Q: The target is methionine synthase from Clostridium: MDIKISKKEVLRYLGYRNQILSHDMENLIDITIDEAYKLVKPRYVYRYFEILSKDINYLELKDTNVYMKGKDISVHLNGSKECYLMAVTLGVEIDKKIRYYEHSSLTKAMILDACATTAVESACDIVCSIIKNDLKKVGLTITRRYSPGYGDFDINIQREILNLVDAEKLIGLTITRNNILIPRKSVTAVVGVIDEKLDYKTFEKCKSCPNYSKCAYRKESDRCGS

The starting binder is a nanobody, numbered sequentially along its chain: QVQLQESGGGLVQPGGSLRLSCAASGLTFSGYDLSWYRQAPGKERELVATTSGPYGKTQYADSVKGRFTISRDNAKNTVSLQMNSLKPEDTAVYYCNLLDRYTSDKENYWGQGTQVTVSS

Modelled complex:
């Protein structure tokens, strides 16, 4: 899996917006990106599910007794009869190194954390591209991914997603009693399956957002909520 | 824990038909790639037919196109190979294969094989 740790994205997660960086900061960021590439072990799993029933406040996954609760996820998947659940992790080594730097160099801990966030999002983009490319062959595509804990999507569904995709066995990804992912630099998400003709509106979603002009999270991929 | 069990092999005359079946336990078939492979004596194992999940795209080896049909029944967790107009060249051990391409490790699962013999 060939993830990309974009320096532009690392700077965005650190809160830089075209500021001039000192030579020392530039070098530290570059070195830390190289270190992040050596530490990450990206692993993923995703599984197909049929959506049995829909309501304004939830969706039911067929043959699972699992309900995805929230109005936002129900709206997001309104055009979908099927979905994929996905889980992605970078492994434990990058988590350990971030924690080490928290005690020795807070600046390097912050930079490595931003690198890890960029890396896990790049891994998620790759997984979504794999799904999208397969679906294109049959005239279908996917929605943007949507993670538990964003909007009113119940964070408690995260445990059910991990169980349904067998994430602990397949990729070593689990969860604490307090809904904290282990390893921490990991993502769970849902993508809906839609007709390819409906995908043309993806760019317009970002433009119609009331926060479009001031959104710090807007980027070239047009993702929201990751 | 995943187990694949083939059935339906046997001896048949040239021009005859057989239907192979493969049942899975320990997982649900939907979303997985299912294939039939064969290995003739003294030859390499070769792909015969594939059906991709969940939307059922099929591919066939050129040597079997028009004669063989792969199908899947996700509710019964079975994949079948209908073999028509059999030729002596189709004599081989036929293997069921499940590819879990939905994980980063892309694990393969194989059945034990079933013998098909086409003899006049």
């Amino acid at each position: 899996m060939d993830i990309k740790i974009s320096k532009k994205e690392v700077l965005r997660y650190l809160g830089y917006r075209n500021q001039i960086l000192s030579h020392d900061m530039e070098n530290l960021i570059d070195i830390t990106i190289d270190e992040a590439y050596k530490l990450v072990k990206p692993r993923y799993v995703y599984r197909y599910f049929e959506i049995l029933s829909k309501d304004i406040n939830y969706l039911e996954l067929k043959d699972t007794n699992v309900y995805m609760k929230g109005k936002d996820i129900s709206v997001h998947l309104n055009g979908s009869k099927e979905c994929y659940l996905m889980a992605v992790t970078l492994g434990v080594e990058i988590d350990k190194k971030i924690r080490y730097y928290e005690h020795s160099s807070l600046t390097k801990a912050m930079i490595l954390d931003a690198c890890a966030t960029t890396a896990v999002e790049s891994a998620c983009d790759i997984v979504c591209s794999i799904i999208k490319n397969d679906l294109k062959k049959v005239g279908l595509t996917i929605t943007r991914r949507y993670s538990p804990g964003y909007g009113d999507f119940d964070i408690n569904i995260q445990r059910e997603i991990l169980n349904l995709v067998d994430a602990e066995k397949l990729i070593g990804l689990t969860i604490t009693r307090n809904n904290i992912l282990i390893p921490r630099k990991s993502v769970t998400a849902v993508v809906g399956v839609i007709d390819e003709k409906l995908d043309y509106k993806t760019f317009e979603k970002c433009k119609s957002c009331p926060n479009y002009s001031k959104c710090a999270y807007r980027k070239e991929s047009d993702r929201c909520g990751s | 824990q995943v187990q694949l069990q083939e059935s339906g092999g046997g001896l048949v005359q040239p021009g005859g038909s057989l239907r192979l079946s493969c049942a899975a336990s320990g997982l649900t078939f939907s979303g997985y790639d299912l294939s039939w492979y064969r290995q003739a004596p003294g030859k390499e194992r070769e792909l015969v037919a594939t059906t991709s999940g969940p939307y059922g795209k099929t591919q066939y080896a050129d040597s079997v196109k028009g004669r063989f049909t792969i199908s899947r029944d996700n509710a019964k967790n079975t994949v079948s190979l209908q073999m028509n107009s059999l030729k002596p060249e189709d004599t081989a051990v036929y293997y069921c294969n499940l590819l879990d391409r939905y994980t980063s490790d892309k694990e393969n699962y194989w059945g034990q094989g079933t013998q098909v013999t086409v003899s006049s």

A: All the structures and binding outcomes discussed here come from computation, not measurement.

Q: In the first round, is the binder change T103V deleterious to binding?

A: No, it is predicted to be advantageous. T103, in the binder's CDR3 loop, rests against V45 on a strand of the target. Valine keeps that contact and also reaches the target's L170, on a helix. The two side chains have nearly the same shape, but valine has a methyl where threonine has a hydroxyl, which probably suits these nonpolar neighbours better. The T103V variant becomes the current lead.

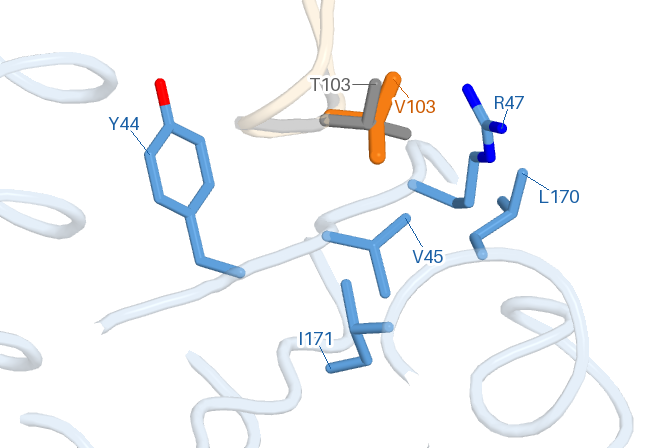
T103V near target V45 and L170, with the old side chain in gray, the new one in orange and target residues in blue. In every panel, a dashed line is a polar contact in that particular model; the text goes by what most predictions agree on, which may be fewer bonds.

Q: How would you characterise the effect of R101D, also in CDR3?

A: Very unfavourable: predicted binding suffers badly. In the current lead, R101 forms a salt bridge with D134 on a target helix. With aspartate there, the binder cannot be placed reliably, so its new contacts are unknown. A likely cause is that the change sets one negative charge against another, turning attraction into repulsion. R101 stays.

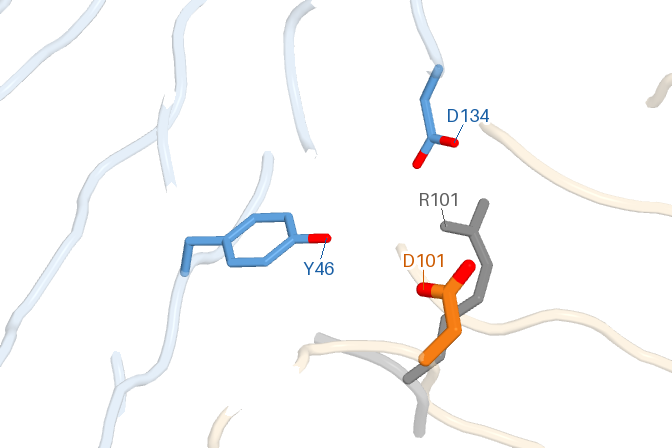
R101D overlaid on the earlier design's pose, with target Y46 and D134.

Q: Is the Y102W variant worth pursuing?

A: No, it is expected to bind far worse than the current lead. Y102 in CDR3 lies against the target's Y46, and their backbones share a hydrogen bond. Tryptophan retains both interactions, so the contacts don't explain the drop. The larger ring may be harder to accommodate, but that is conjecture. The tyrosine is kept.

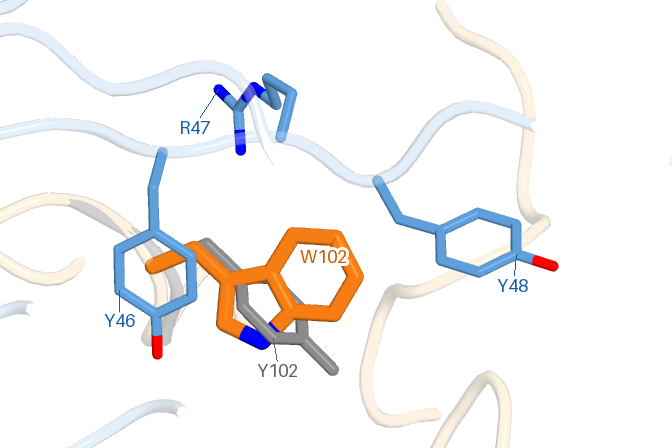
Y102W beside target Y46, R47 and Y48.

Q: What is the verdict on D100Q?

A: Strongly detrimental, by prediction. D100 in CDR3 makes a salt bridge with the target's R47, and the glutamine variant yields no trustworthy bound arrangement. Glutamine can form hydrogen bonds, but it is longer and uncharged, which suggests that a short acidic side chain matters opposite this arginine. The change is dropped.

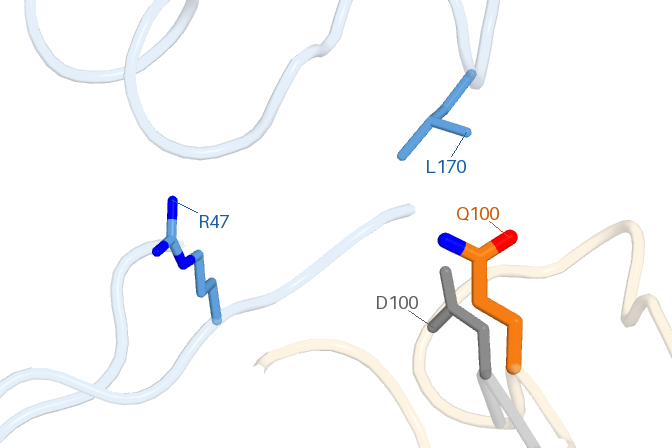
D100Q with target R47 and L170.

Q: Does S104V reduce the binder's affinity for the target?

A: Yes, predicted affinity falls sharply. S104 in CDR3 nestles against the target's R43 and Y44. It pairs backbone to backbone with Y44 and also hydrogen-bonds to that backbone through its side chain. How the valine variant would sit is uncertain. Valine has no hydroxyl to offer, and its branched shape may crowd a spot where the chains run close together. The serine remains.

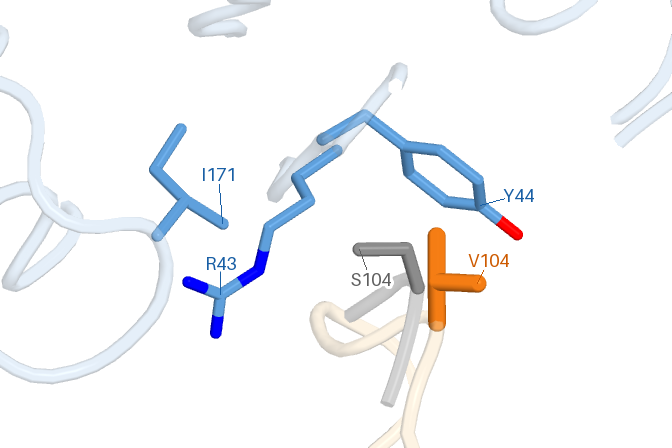
S104V superimposed on the earlier design's pose, with target R43, Y44 and I171.

Q: Does D105R represent an improvement in binding?

A: No, it is computed to be a large regression. D105 in CDR3 forms a salt bridge with the target's R43, whereas the arginine variant has no dependable modelled position on the target. Reversing the charge removes that pairing and presumably brings two positive side chains together, though this round cannot separate those effects. The current lead still carries only T103V.

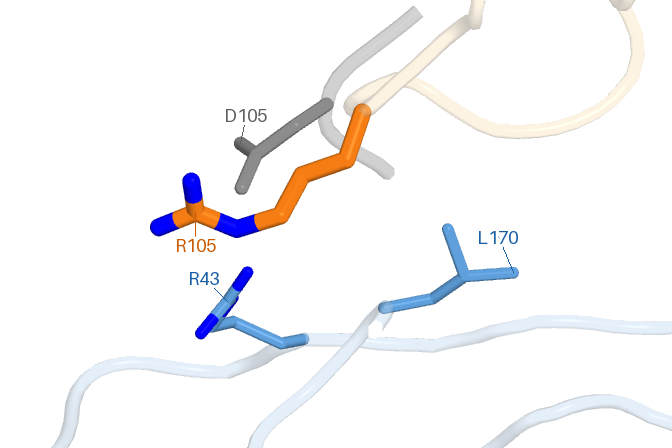
D105R laid over the earlier design's pose, with target R43 and L170.

Q: Turning to CDR2, is Y55W deleterious to binding?

A: No, it is predicted to be about neutral. In the current lead, Y55 hydrogen-bonds to the target's E82 and sits against E82, L135, V138 and L140. Tryptophan gives up E82, keeps the nonpolar contacts and adds the target's Y48. A broad ring over this hydrophobic patch appears to serve with or without the hydrogen bond. With no clear gain, Y55 stays.

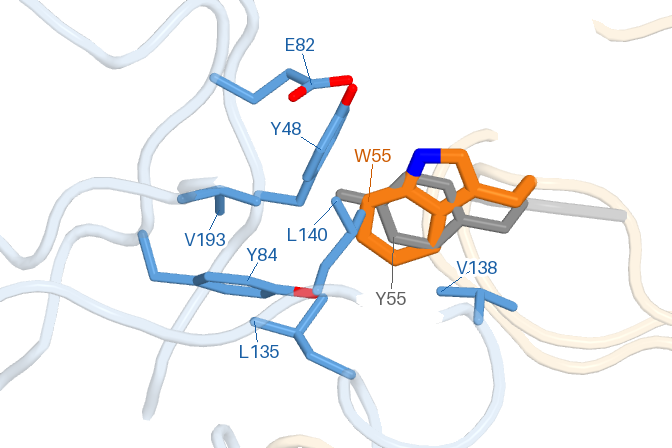
Y55W among target Y48, E82, L135, V138 and L140.

Q: What effect does V103I have on binding?

A: A neutral one: modelled binding is essentially unaltered. Isoleucine touches the target's V45 and L170 just as valine does, while elsewhere the binder's Y32 loses its hydrogen bond to the target's R47. The site seems to tolerate an extra carbon without rewarding it, so valine is carried forward.

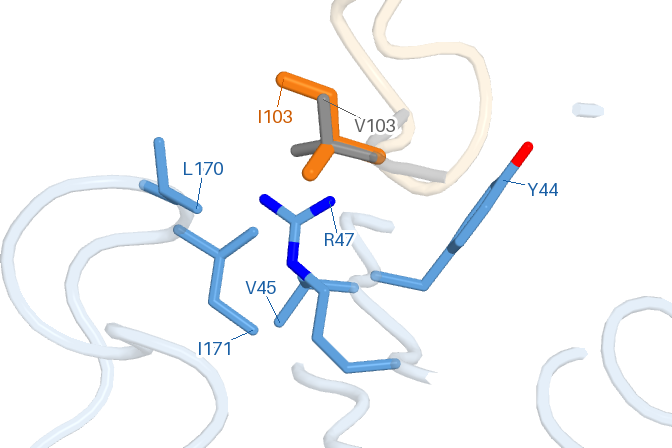
V103I with target V45, R47 and L170.

Q: Is Y55K worth pursuing for binding?

A: No, it is predicted to bind much worse. Lysine forms a salt bridge with the target's E82 but abandons the tyrosine's contacts with L135, V138 and L140. The binder's Y32 also loses both its hydrogen bond and its packing with the target's R47. The new charge pair apparently cannot make up for the uncovered hydrophobic patch and the losses elsewhere. The current lead stands.

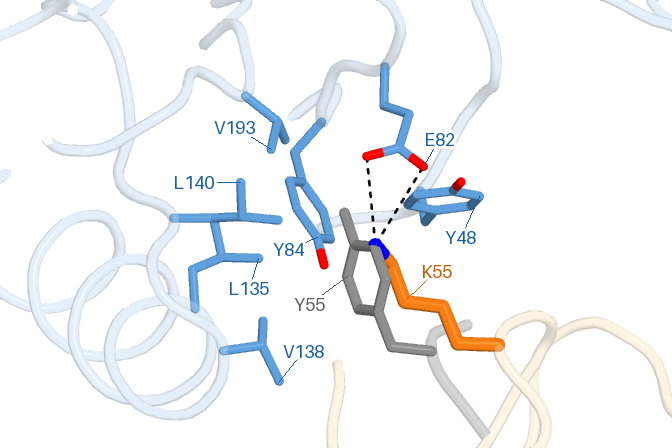
Y55K with target E82, L135, V138 and L140.

Q: And the verdict on Y55G?

A: Detrimental in the prediction, though less so than lysine. Lacking a side chain, glycine only grazes the target's Y48, and the tyrosine's contacts with E82 and the hydrophobic patch disappear. The binder's neighbouring P54 picks up a contact with the target's Y84, but the variant still falls short and is set aside. Taken together, tryptophan, lysine and glycine suggest that position 55 contributes mainly by covering nonpolar surface.

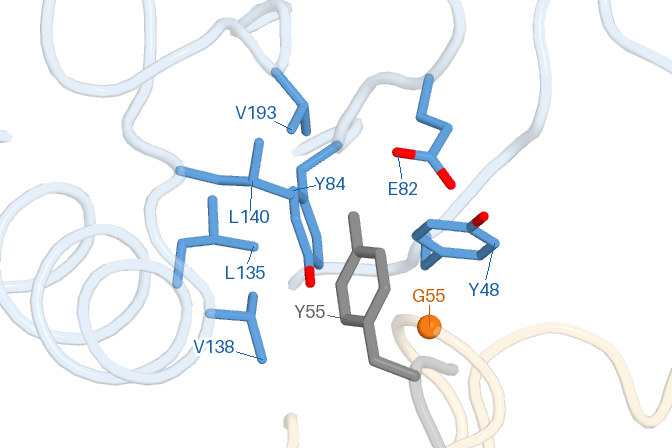
Y55G with target Y48, E82, Y84, L135, V138 and L140.

Q: Does R101Q reduce affinity?

A: No, computed affinity seems steady. The salt bridge to the target's D134 is gone, and glutamine merely brushes the target's Y46. That bridge therefore looks dispensable, and the harm from R101D more likely comes from introducing an acid near D134 than from removing the arginine. The current lead keeps R101.

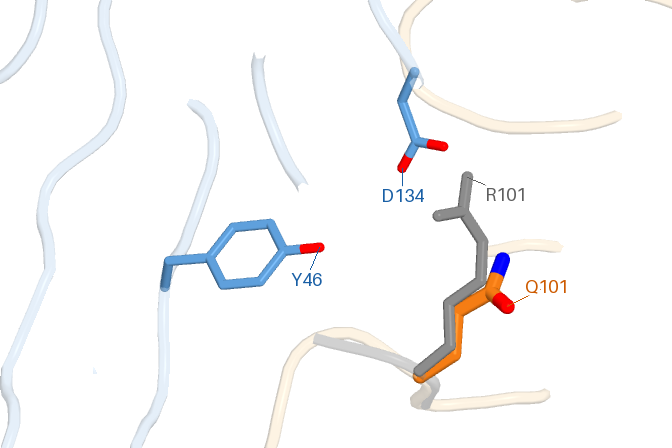
R101Q beside target Y46 and D134.

Q: Does G31F, in CDR1, represent an improvement?

A: Yes, a large predicted improvement. G31 has no consistent contact with the target, whereas phenylalanine lies against the target's R47. An aromatic ring can pack well along an arginine and interact favourably with its positive charge, which plausibly accounts for the gain. It comes even though the binder's Y32 loses its hydrogen bond and packing with R47, and Y55 loses its hydrogen bond to the target's E82. The current lead is now G31F/T103V.

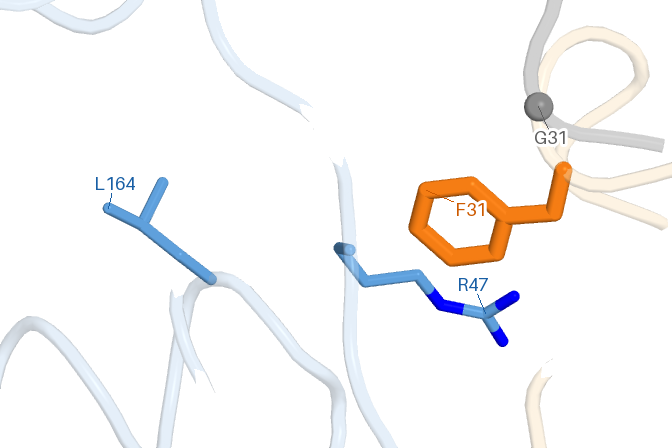
G31F with target R47 and L164, the old binder overlaid on the new pose.

Q: Is P54V deleterious to binding?

A: Yes, it is modelled as deleterious. P54 in CDR2 leans on the target's Y48, and so does valine, while the binder's Y55 even regains its hydrogen bond to the target's E82. The contacts thus leave the decline unexplained. Proline restricts the backbone and may help hold the loop in a useful shape. It is retained.

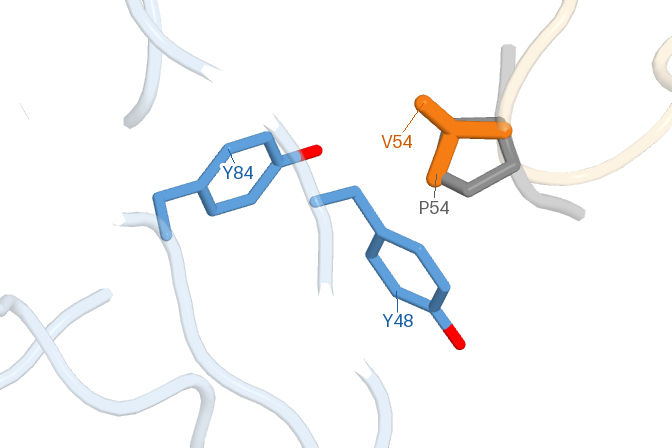
P54V next to target Y48 and Y84.

Q: How would you characterise the effect of F31K?

A: Unfavourable: binding is expected to suffer. Lysine still lies along the target's R47, as phenylalanine does, but it brings its own positive charge close to the arginine's. Repulsion and the loss of the aromatic face may both contribute, so simply touching R47 does not seem to be enough. F31 stays.

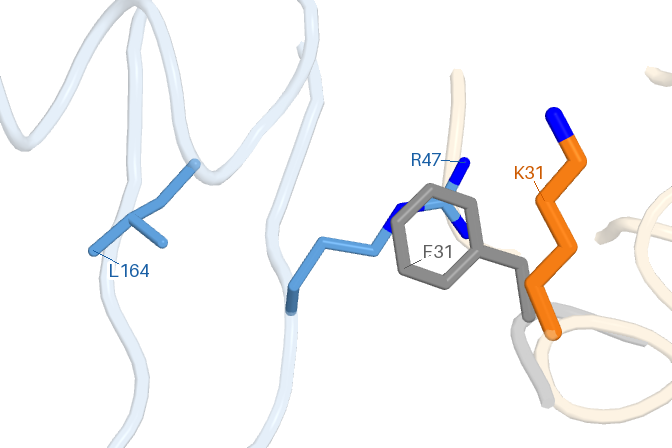
F31K with target R47 and L164.

Q: Which design comes out best overall?

A: G31F/T103V, which is predicted to bind far better than the starting nanobody and has a confidently modelled interface. Its sequence is: QVQLQESGGGLVQPGGSLRLSCAASGLTFSFYDLSWYRQAPGKERELVATTSGPYGKTQYADSVKGRFTISRDNAKNTVSLQMNSLKPEDTAVYYCNLLDRYVSDKENYWGQGTQVTVSS

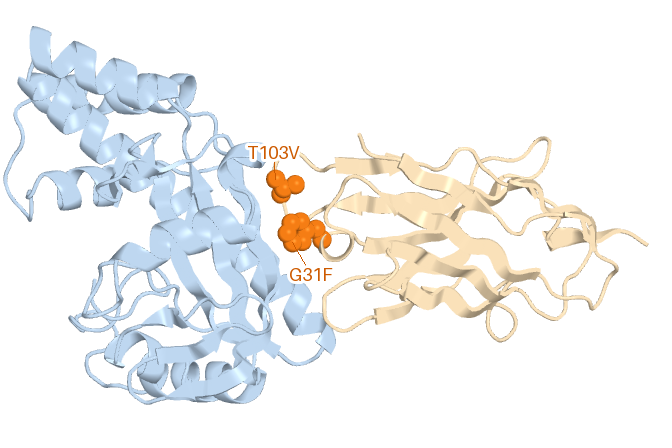
The whole final complex, with the target in pale blue, the binder in pale orange and the G31F and T103V side chains as orange spheres.

Q: What does this target want from a binder?

A: The predictions favor a CDR3 that runs along the target strand from R43 to R47, with backbone hydrogen bonds from binder positions 102 and 104. They favor acids at either end, D100 facing the target's R47 and D105 facing its R43. Between them, the preferred residues are tyrosine at 102, a branched nonpolar side chain such as valine or isoleucine at 103 against the target's V45 and L170, and the small, polar serine at 104. Position 101 accepts either arginine or glutamine.

In the other loops, they favor phenylalanine at 31 against the target's R47, proline at 54 against its Y48, and a large aromatic at 55 over the hydrophobic patch around L135 and L140.

They argue against putting like charges together, whether an acid at 101 or a base at 31 or 105. They also disfavor trading the acid at 100 for glutamine, adding bulk at 102 or 104, replacing the proline at 54 with valine, and giving up the ring at 55, even in exchange for a salt bridge.